# A minibinder against ribosomal protein bL21

The target is large ribosomal subunit protein bL21, from Bacteria candidate phyla.

Target sequence: MKKAVITTGGKQYIVAEGDTLQVELLSEDKTVTFEPLLVIDGDKTLVGTPVVTGAKVTAKVDEQDVKTDKVVSIRYKAKKRVHKTRGHRQRKTTITISKIV

Starting binder sequence: GPLEDSPEEVARMRRVMDRVFAEHGRDRMLAALRRGDDVRAARLILNVAARLFIKLDPRHPAAARIMQEIVDAIRREAG

All structures here are computed, and every effect on binding is estimated from those models rather than measured.

## The start of helix 3 and the end of helix 4

Step 1 changes binder Val39 to Pro, and predicted affinity falls relative to the parent, the best design so far. Val39, in helix 3, rests against target Ile14, whereas the proline variant cannot be placed reliably on the target. Proline restricts the backbone and lacks an amide hydrogen, so it may disturb this end of the helix.

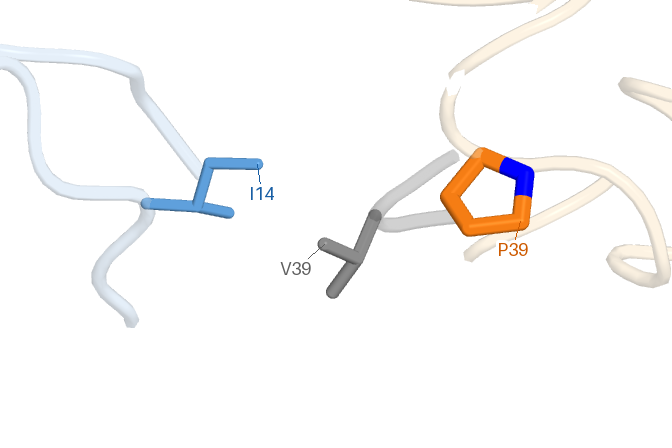
Val39 to Pro, overlaid on the parent's pose, with the old side chain in gray, the new one in orange and target Ile14 in blue. Each close-up shows one of several predicted models, with close polar atoms joined by dashes; a bond that most other predictions lack is treated as absent in the text.

Step 2, Arg75 to Ser in helix 4, is predicted to impair binding. The arginine hydrogen-bonds to target Thr45 and to the backbone of the target loop at Gly42 and Asp43. Serine is probably too short to reach this surface, although the variant's binding mode is uncertain.

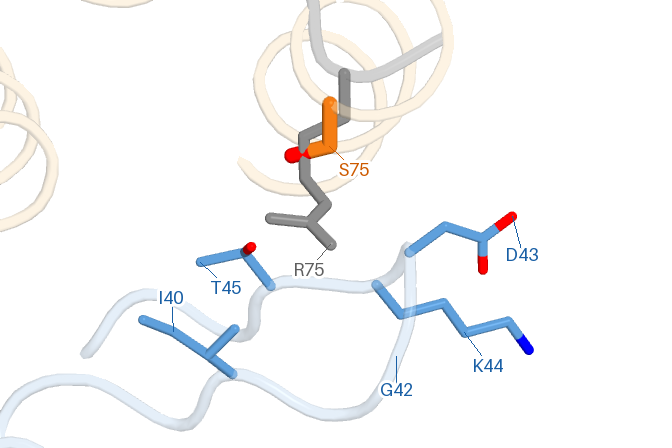
Arg75 to Ser beside target Gly42, Asp43 and Thr45.

Step 3 combines Ala42 to Lys with Arg75 to Phe, and predicted affinity falls. Ala42, in helix 3, only grazes target Val5, Ile14 and Leu38. Lysine would bring charge to that nonpolar patch, while phenylalanine cannot make the arginine's hydrogen bonds. With no dependable model of the complex, either could be responsible.

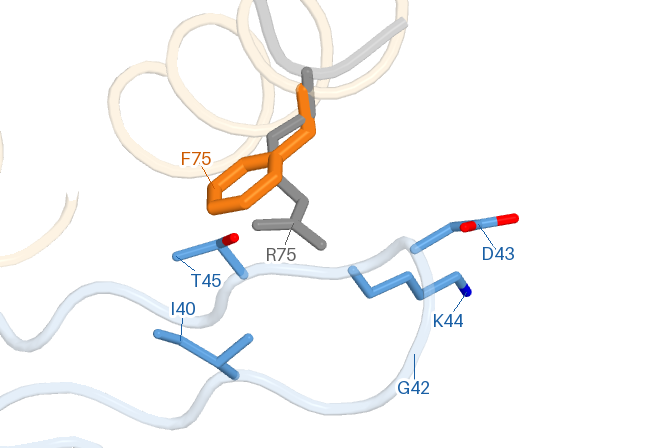
Arg75 to Phe, overlaid on the parent's pose, near target Ile40, Asp43 and Thr45.

In step 4, Pro58 to Arg and Arg75 to Trp together lower predicted affinity. Pro58, in a binder loop, lies against target Thr49 and forms a backbone hydrogen bond with it. Arginine might loosen that loop, and tryptophan might be too bulky at 75, but the new contacts are unresolved. The starting design remains the parent.

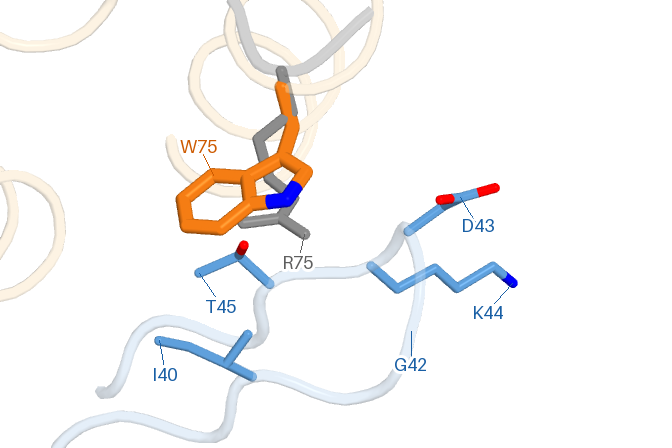
Arg75 to Trp, overlaid on the parent's pose, near target Ile40, Asp43 and Thr45.

## Helices 3 and 4 across the target strands

Step 5 makes two substitutions, Ala42 to Ile and Gln68 to Glu, and predicted affinity rises. Isoleucine packs against target Ile14 and Ile40, plausibly filling nonpolar space that alanine leaves open. In helix 4, Gln68 touches only target Leu46, while Glu68 lies along target Thr45, Leu46 and Val47 and hydrogen-bonds to the Val47 backbone. Binder Ile45 and Leu46 lose their respective contacts with target Val47 and Leu37. Neither substitution can be credited alone, and both pass into the new parent.

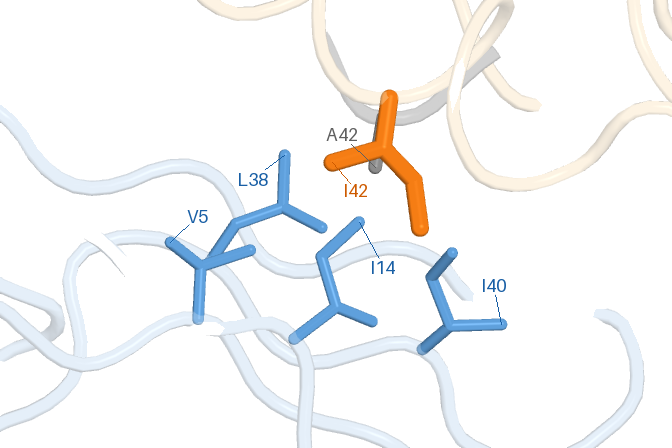
Ala42 to Ile among target Val5, Ile14, Leu38 and Ile40.

Step 6, Phe53 to His with Arg75 to Gln, is predicted to impair binding severely. In the parent, Phe53 of helix 3 leans on target Thr49, and Arg75 engages target Gly42, Asp43 and Thr45. The variant has no trustworthy placement. A smaller, more polar ring and a shorter side chain at 75 could weaken both sites at once.

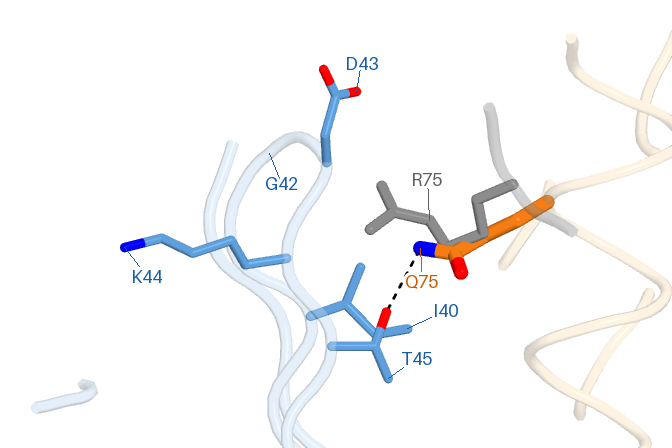
Arg75 to Gln beside target Gly42, Asp43 and Thr45.

With Ile42 to Tyr and Phe53 to Gln in step 7, predicted affinity falls sharply. Tyrosine may crowd the space where isoleucine meets target Ile14 and Ile40, and glutamine removes the ring that covers target Thr49. Both explanations are inferences from the parent, since the modelled complex is unreliable.

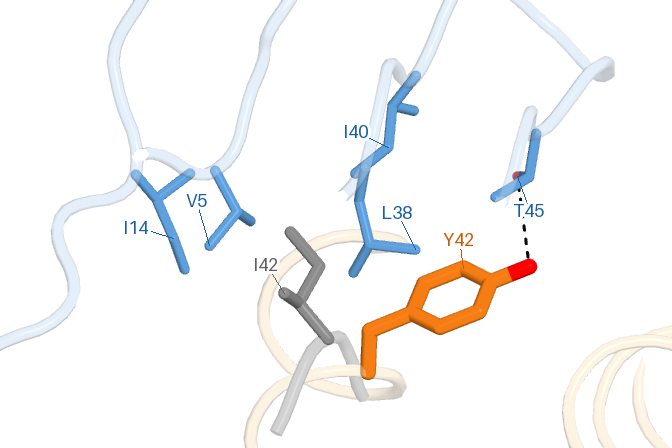
Ile42 to Tyr among target Val5, Ile14, Leu38 and Ile40.

Step 8 pairs Leu33 to Ala with Ala64 to Pro, and the fall in predicted affinity is large. Leu33, in helix 2, makes no consistent contact with the target, and Ala64, in helix 4, only brushes target Val47 and Thr49. These contacts do not explain the loss, and the variant's position is uncertain. An effect on the binder's own fold is possible.

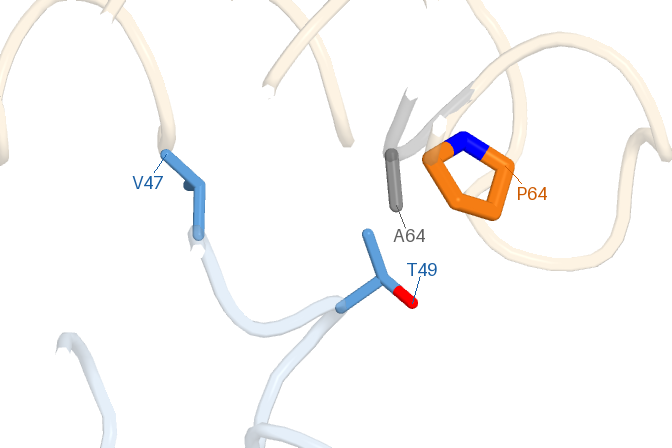
Ala64 to Pro, overlaid on the parent's pose, near target Val47 and Thr49.

## Around target Lys3

Step 9 changes Val39 to Asp and is predicted to improve binding. Aspartate keeps the contact with target Ile14 and takes over from binder Asp38 in a salt bridge to target Lys3. Binder Ile42 now also reaches that lysine and binder Arg43 meets target Ile14, while binder Asp72 leaves target Lys44. Position 39 seems a better place from which to pair with Lys3. Asp39 is carried forward.

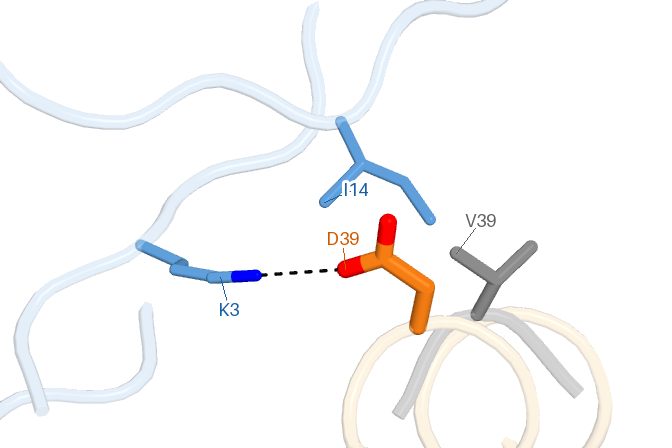
Val39 to Asp with target Lys3 and Ile14.

Step 10 reverses the charge, Asp39 to Arg, and predicted affinity falls. Arginine still touches target Ile14, but the salt bridge to target Lys3 returns to binder Asp38, and the contacts just gained by binder Ile42 and Arg43 disappear. This supports a preference for negative charge at 39, so the parent keeps its aspartate.

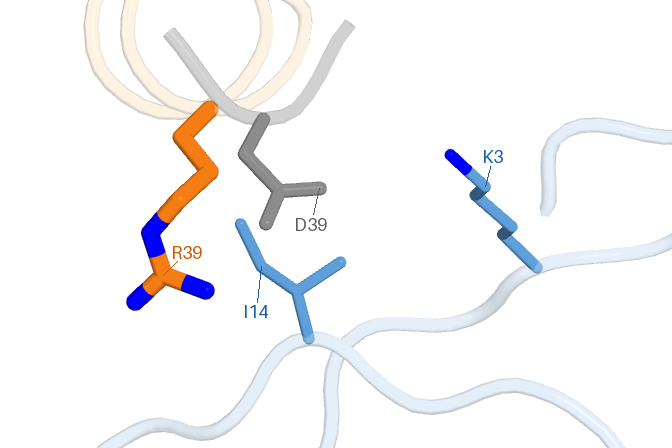
Asp39 to Arg with target Lys3 and Ile14.

## The target loops at Gly48 and Asp43

In step 11, Ala49 to Arg, predicted affinity rises sharply. The alanine, in helix 3, has no lasting contact with the target. Arginine extends along target Val47 and hydrogen-bonds to the backbone of target Gly48 and Pro50, and binder Phe53 regains a contact with Pro50. A long side chain tipped with hydrogen-bond donors probably suits the loop's exposed carbonyls. This variant becomes the parent.

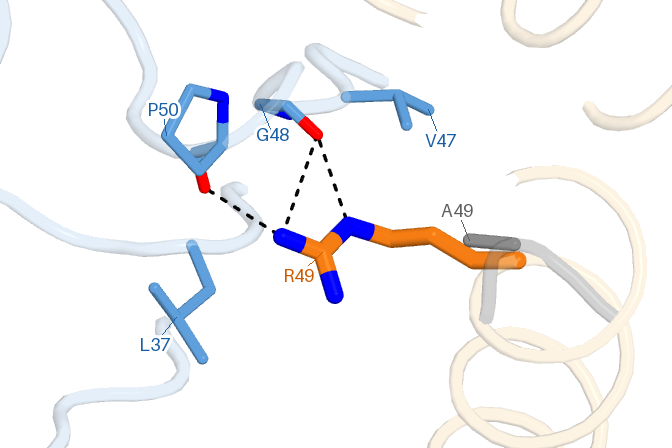
Ala49 to Arg near target Val47, Gly48 and Pro50.

Step 12, Gly79 to Arg, leaves predicted affinity about the same. The binder's terminal glycine does not engage the target, whereas arginine forms a salt bridge with target Asp43. A charge pair at a mobile, solvent-exposed chain end may be worth little, and the substitution is not kept.

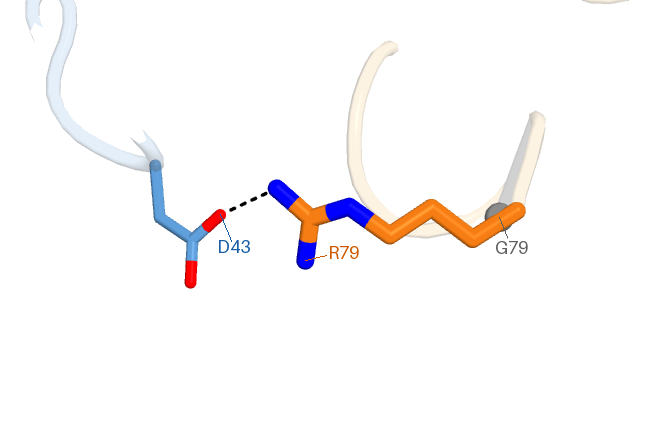
Gly79 to Arg beside target Asp43.

## The target strand from Lys44 to Val47 and its flanks

Step 13 introduces Arg49 to Leu and Glu68 to Val, which together are predicted to impair binding. Both new side chains still touch target Val47, but the hydrogen bonds to the target backbone at Val47, Gly48 and Pro50 are gone. Binder Asp72 also loses its bond to the backbone of target Thr45. Nonpolar contact alone appears not to replace these polar interactions.

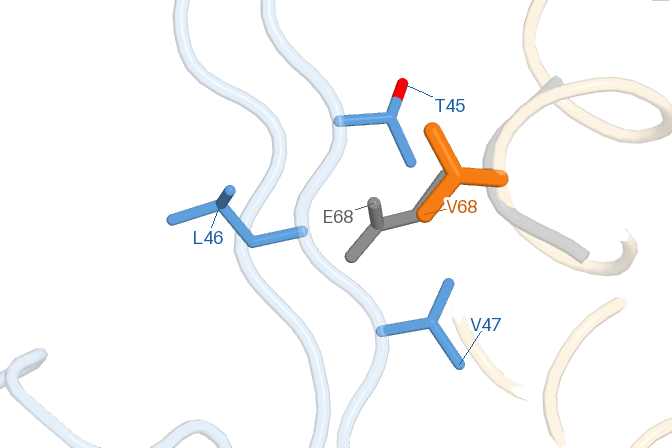
Glu68 to Val along target Thr45, Leu46 and Val47.

Step 14 changes Ile42 to Asp and Phe53 to Leu, and predicted affinity falls steeply. Asp42 forms a salt bridge with target Lys3 and stays against target Ile40, but gives up target Ile14. Leu53 retains target Thr49 while losing Pro50. The new charge pair may not repay the cost of placing a carboxylate in a nonpolar patch, though the lost ring could matter as much.

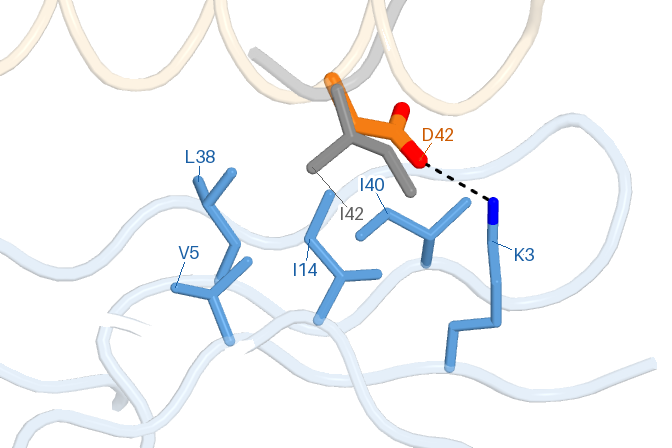
Ile42 to Asp near target Lys3, Ile14 and Ile40.

Step 15, Met67 to Thr with Asp72 to Ser, is predicted to impair binding greatly. Both sit in helix 4, and threonine preserves the methionine's contact with target Val47. Asp72 hydrogen-bonds to both the backbone and the side chain of target Thr45, which serine scarcely reaches. The contacts point toward position 72, but the pair does not isolate it.

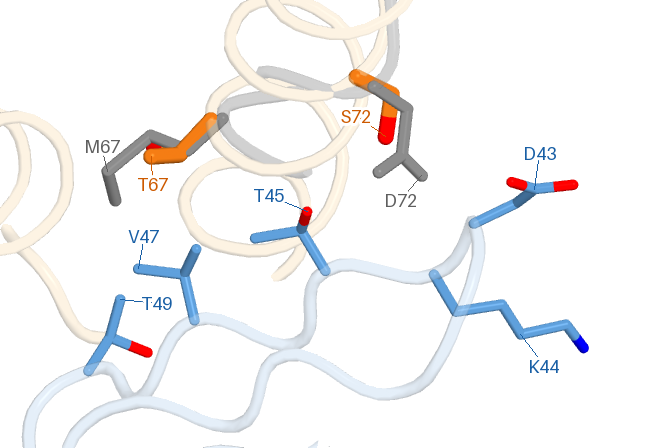
Asp72 to Ser and Met67 to Thr near target Asp43, Thr45 and Val47.

Step 16 combines Ala63 to Phe with Arg75 to Leu, and predicted affinity rises. Early in helix 4, Phe63 reaches target Thr49, where alanine has no regular contact. Leu75 trades the arginine's hydrogen bonds for packing against target Ile40, and still touches target Asp43. Binder Glu68, Asp72 and Arg76 add contacts with target Thr45, Lys44 and Asp43, respectively, suggesting a more closely seated helix. The arginine's bonds are thus dispensable in this setting, although the gain cannot be assigned to either substitution. Both join the parent.

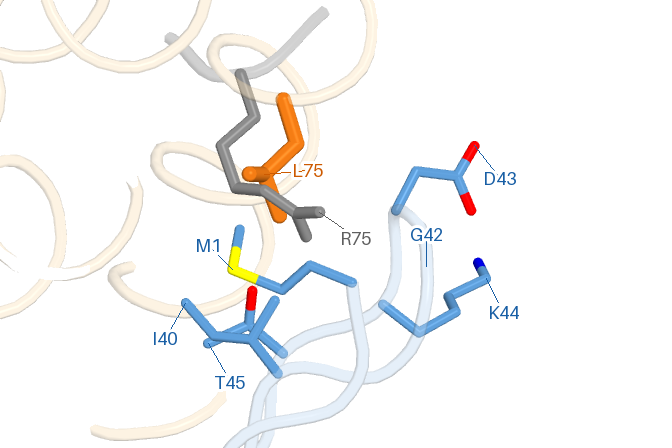
Arg75 to Leu beside target Ile40, Asp43 and Thr45.

In step 17, Glu68 to Phe and Leu75 to Val bring a large fall in predicted affinity. Phe68 lies on target Lys44 and Thr45, abandoning Leu46 and the hydrogen bond to the Val47 backbone. Val75 no longer holds target Ile40 or Asp43, and binder Asp72 loses its bonds to target Thr45. Together, the changes seem to loosen helix 4 from the strand.

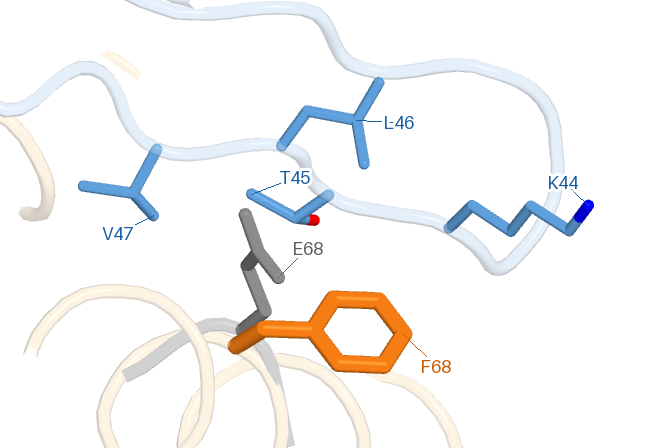
Glu68 to Phe along target Lys44, Thr45, Leu46 and Val47.

Step 18 makes Ala64 to Pro alone, and predicted affinity is essentially unchanged. Proline settles against target Thr49, which alanine only skims, and is perhaps tolerated because it lies near the start of helix 4. This casts suspicion on Leu33 to Ala in step 8, though the parents differ. The proline is not kept.

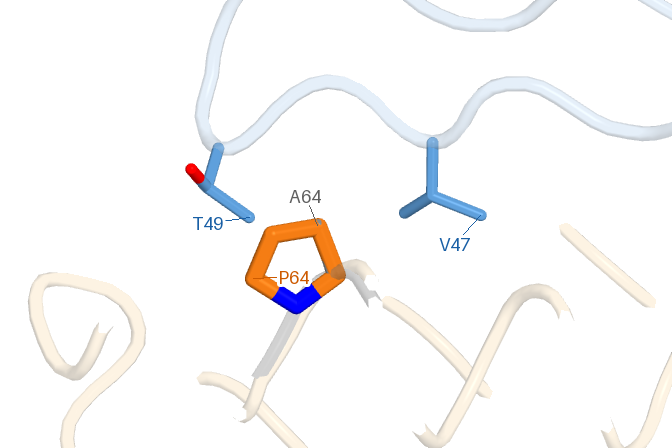
Ala64 to Pro near target Val47 and Thr49.

## The whole interface

The best design overall comes from step 16, with a confidently modelled interface and a predicted affinity far above that of the start. It carries Val39 to Asp, Ala42 to Ile, Ala49 to Arg, Ala63 to Phe, Gln68 to Glu and Arg75 to Leu.

Final binder sequence: GPLEDSPEEVARMRRVMDRVFAEHGRDRMLAALRRGDDDRAIRLILNVRARLFIKLDPRHPAFARIMEEIVDAILREAG

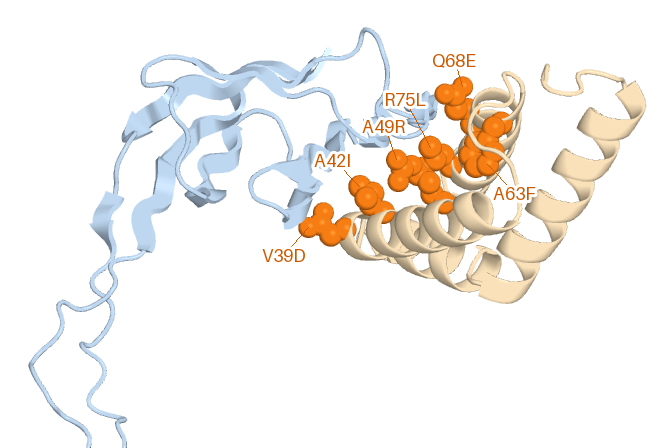
The final complex, with the target in pale blue, the binder in pale orange and the side chains that differ from the start as orange spheres.

On binder helix 3, the predictions favor aspartate at 39, facing target Lys3, and arginine at 49, reaching the target backbone at Gly48 and Pro50. Single substitutions support both. Paired substitutions suggest a medium-sized nonpolar side chain at 42, against target Ile14, and phenylalanine at 53, over target Thr49 and Pro50.

On helix 4, again mostly from paired substitutions, they favor glutamate at 68 and aspartate at 72, which hydrogen-bond to the target strand at Val47 and Thr45. These are flanked by phenylalanine at 63, on target Thr49, and leucine at 75, on target Ile40 and Asp43.

The predictions disfavor proline or arginine at 39 and serine at 75. Less certainly, they also argue against charged or bulky aromatic residues at 42, valine or aromatic residues at 75, losing the phenylalanine at 53, and replacing the side chains at 49, 68 and 72 with ones that cannot hydrogen-bond to the target backbone.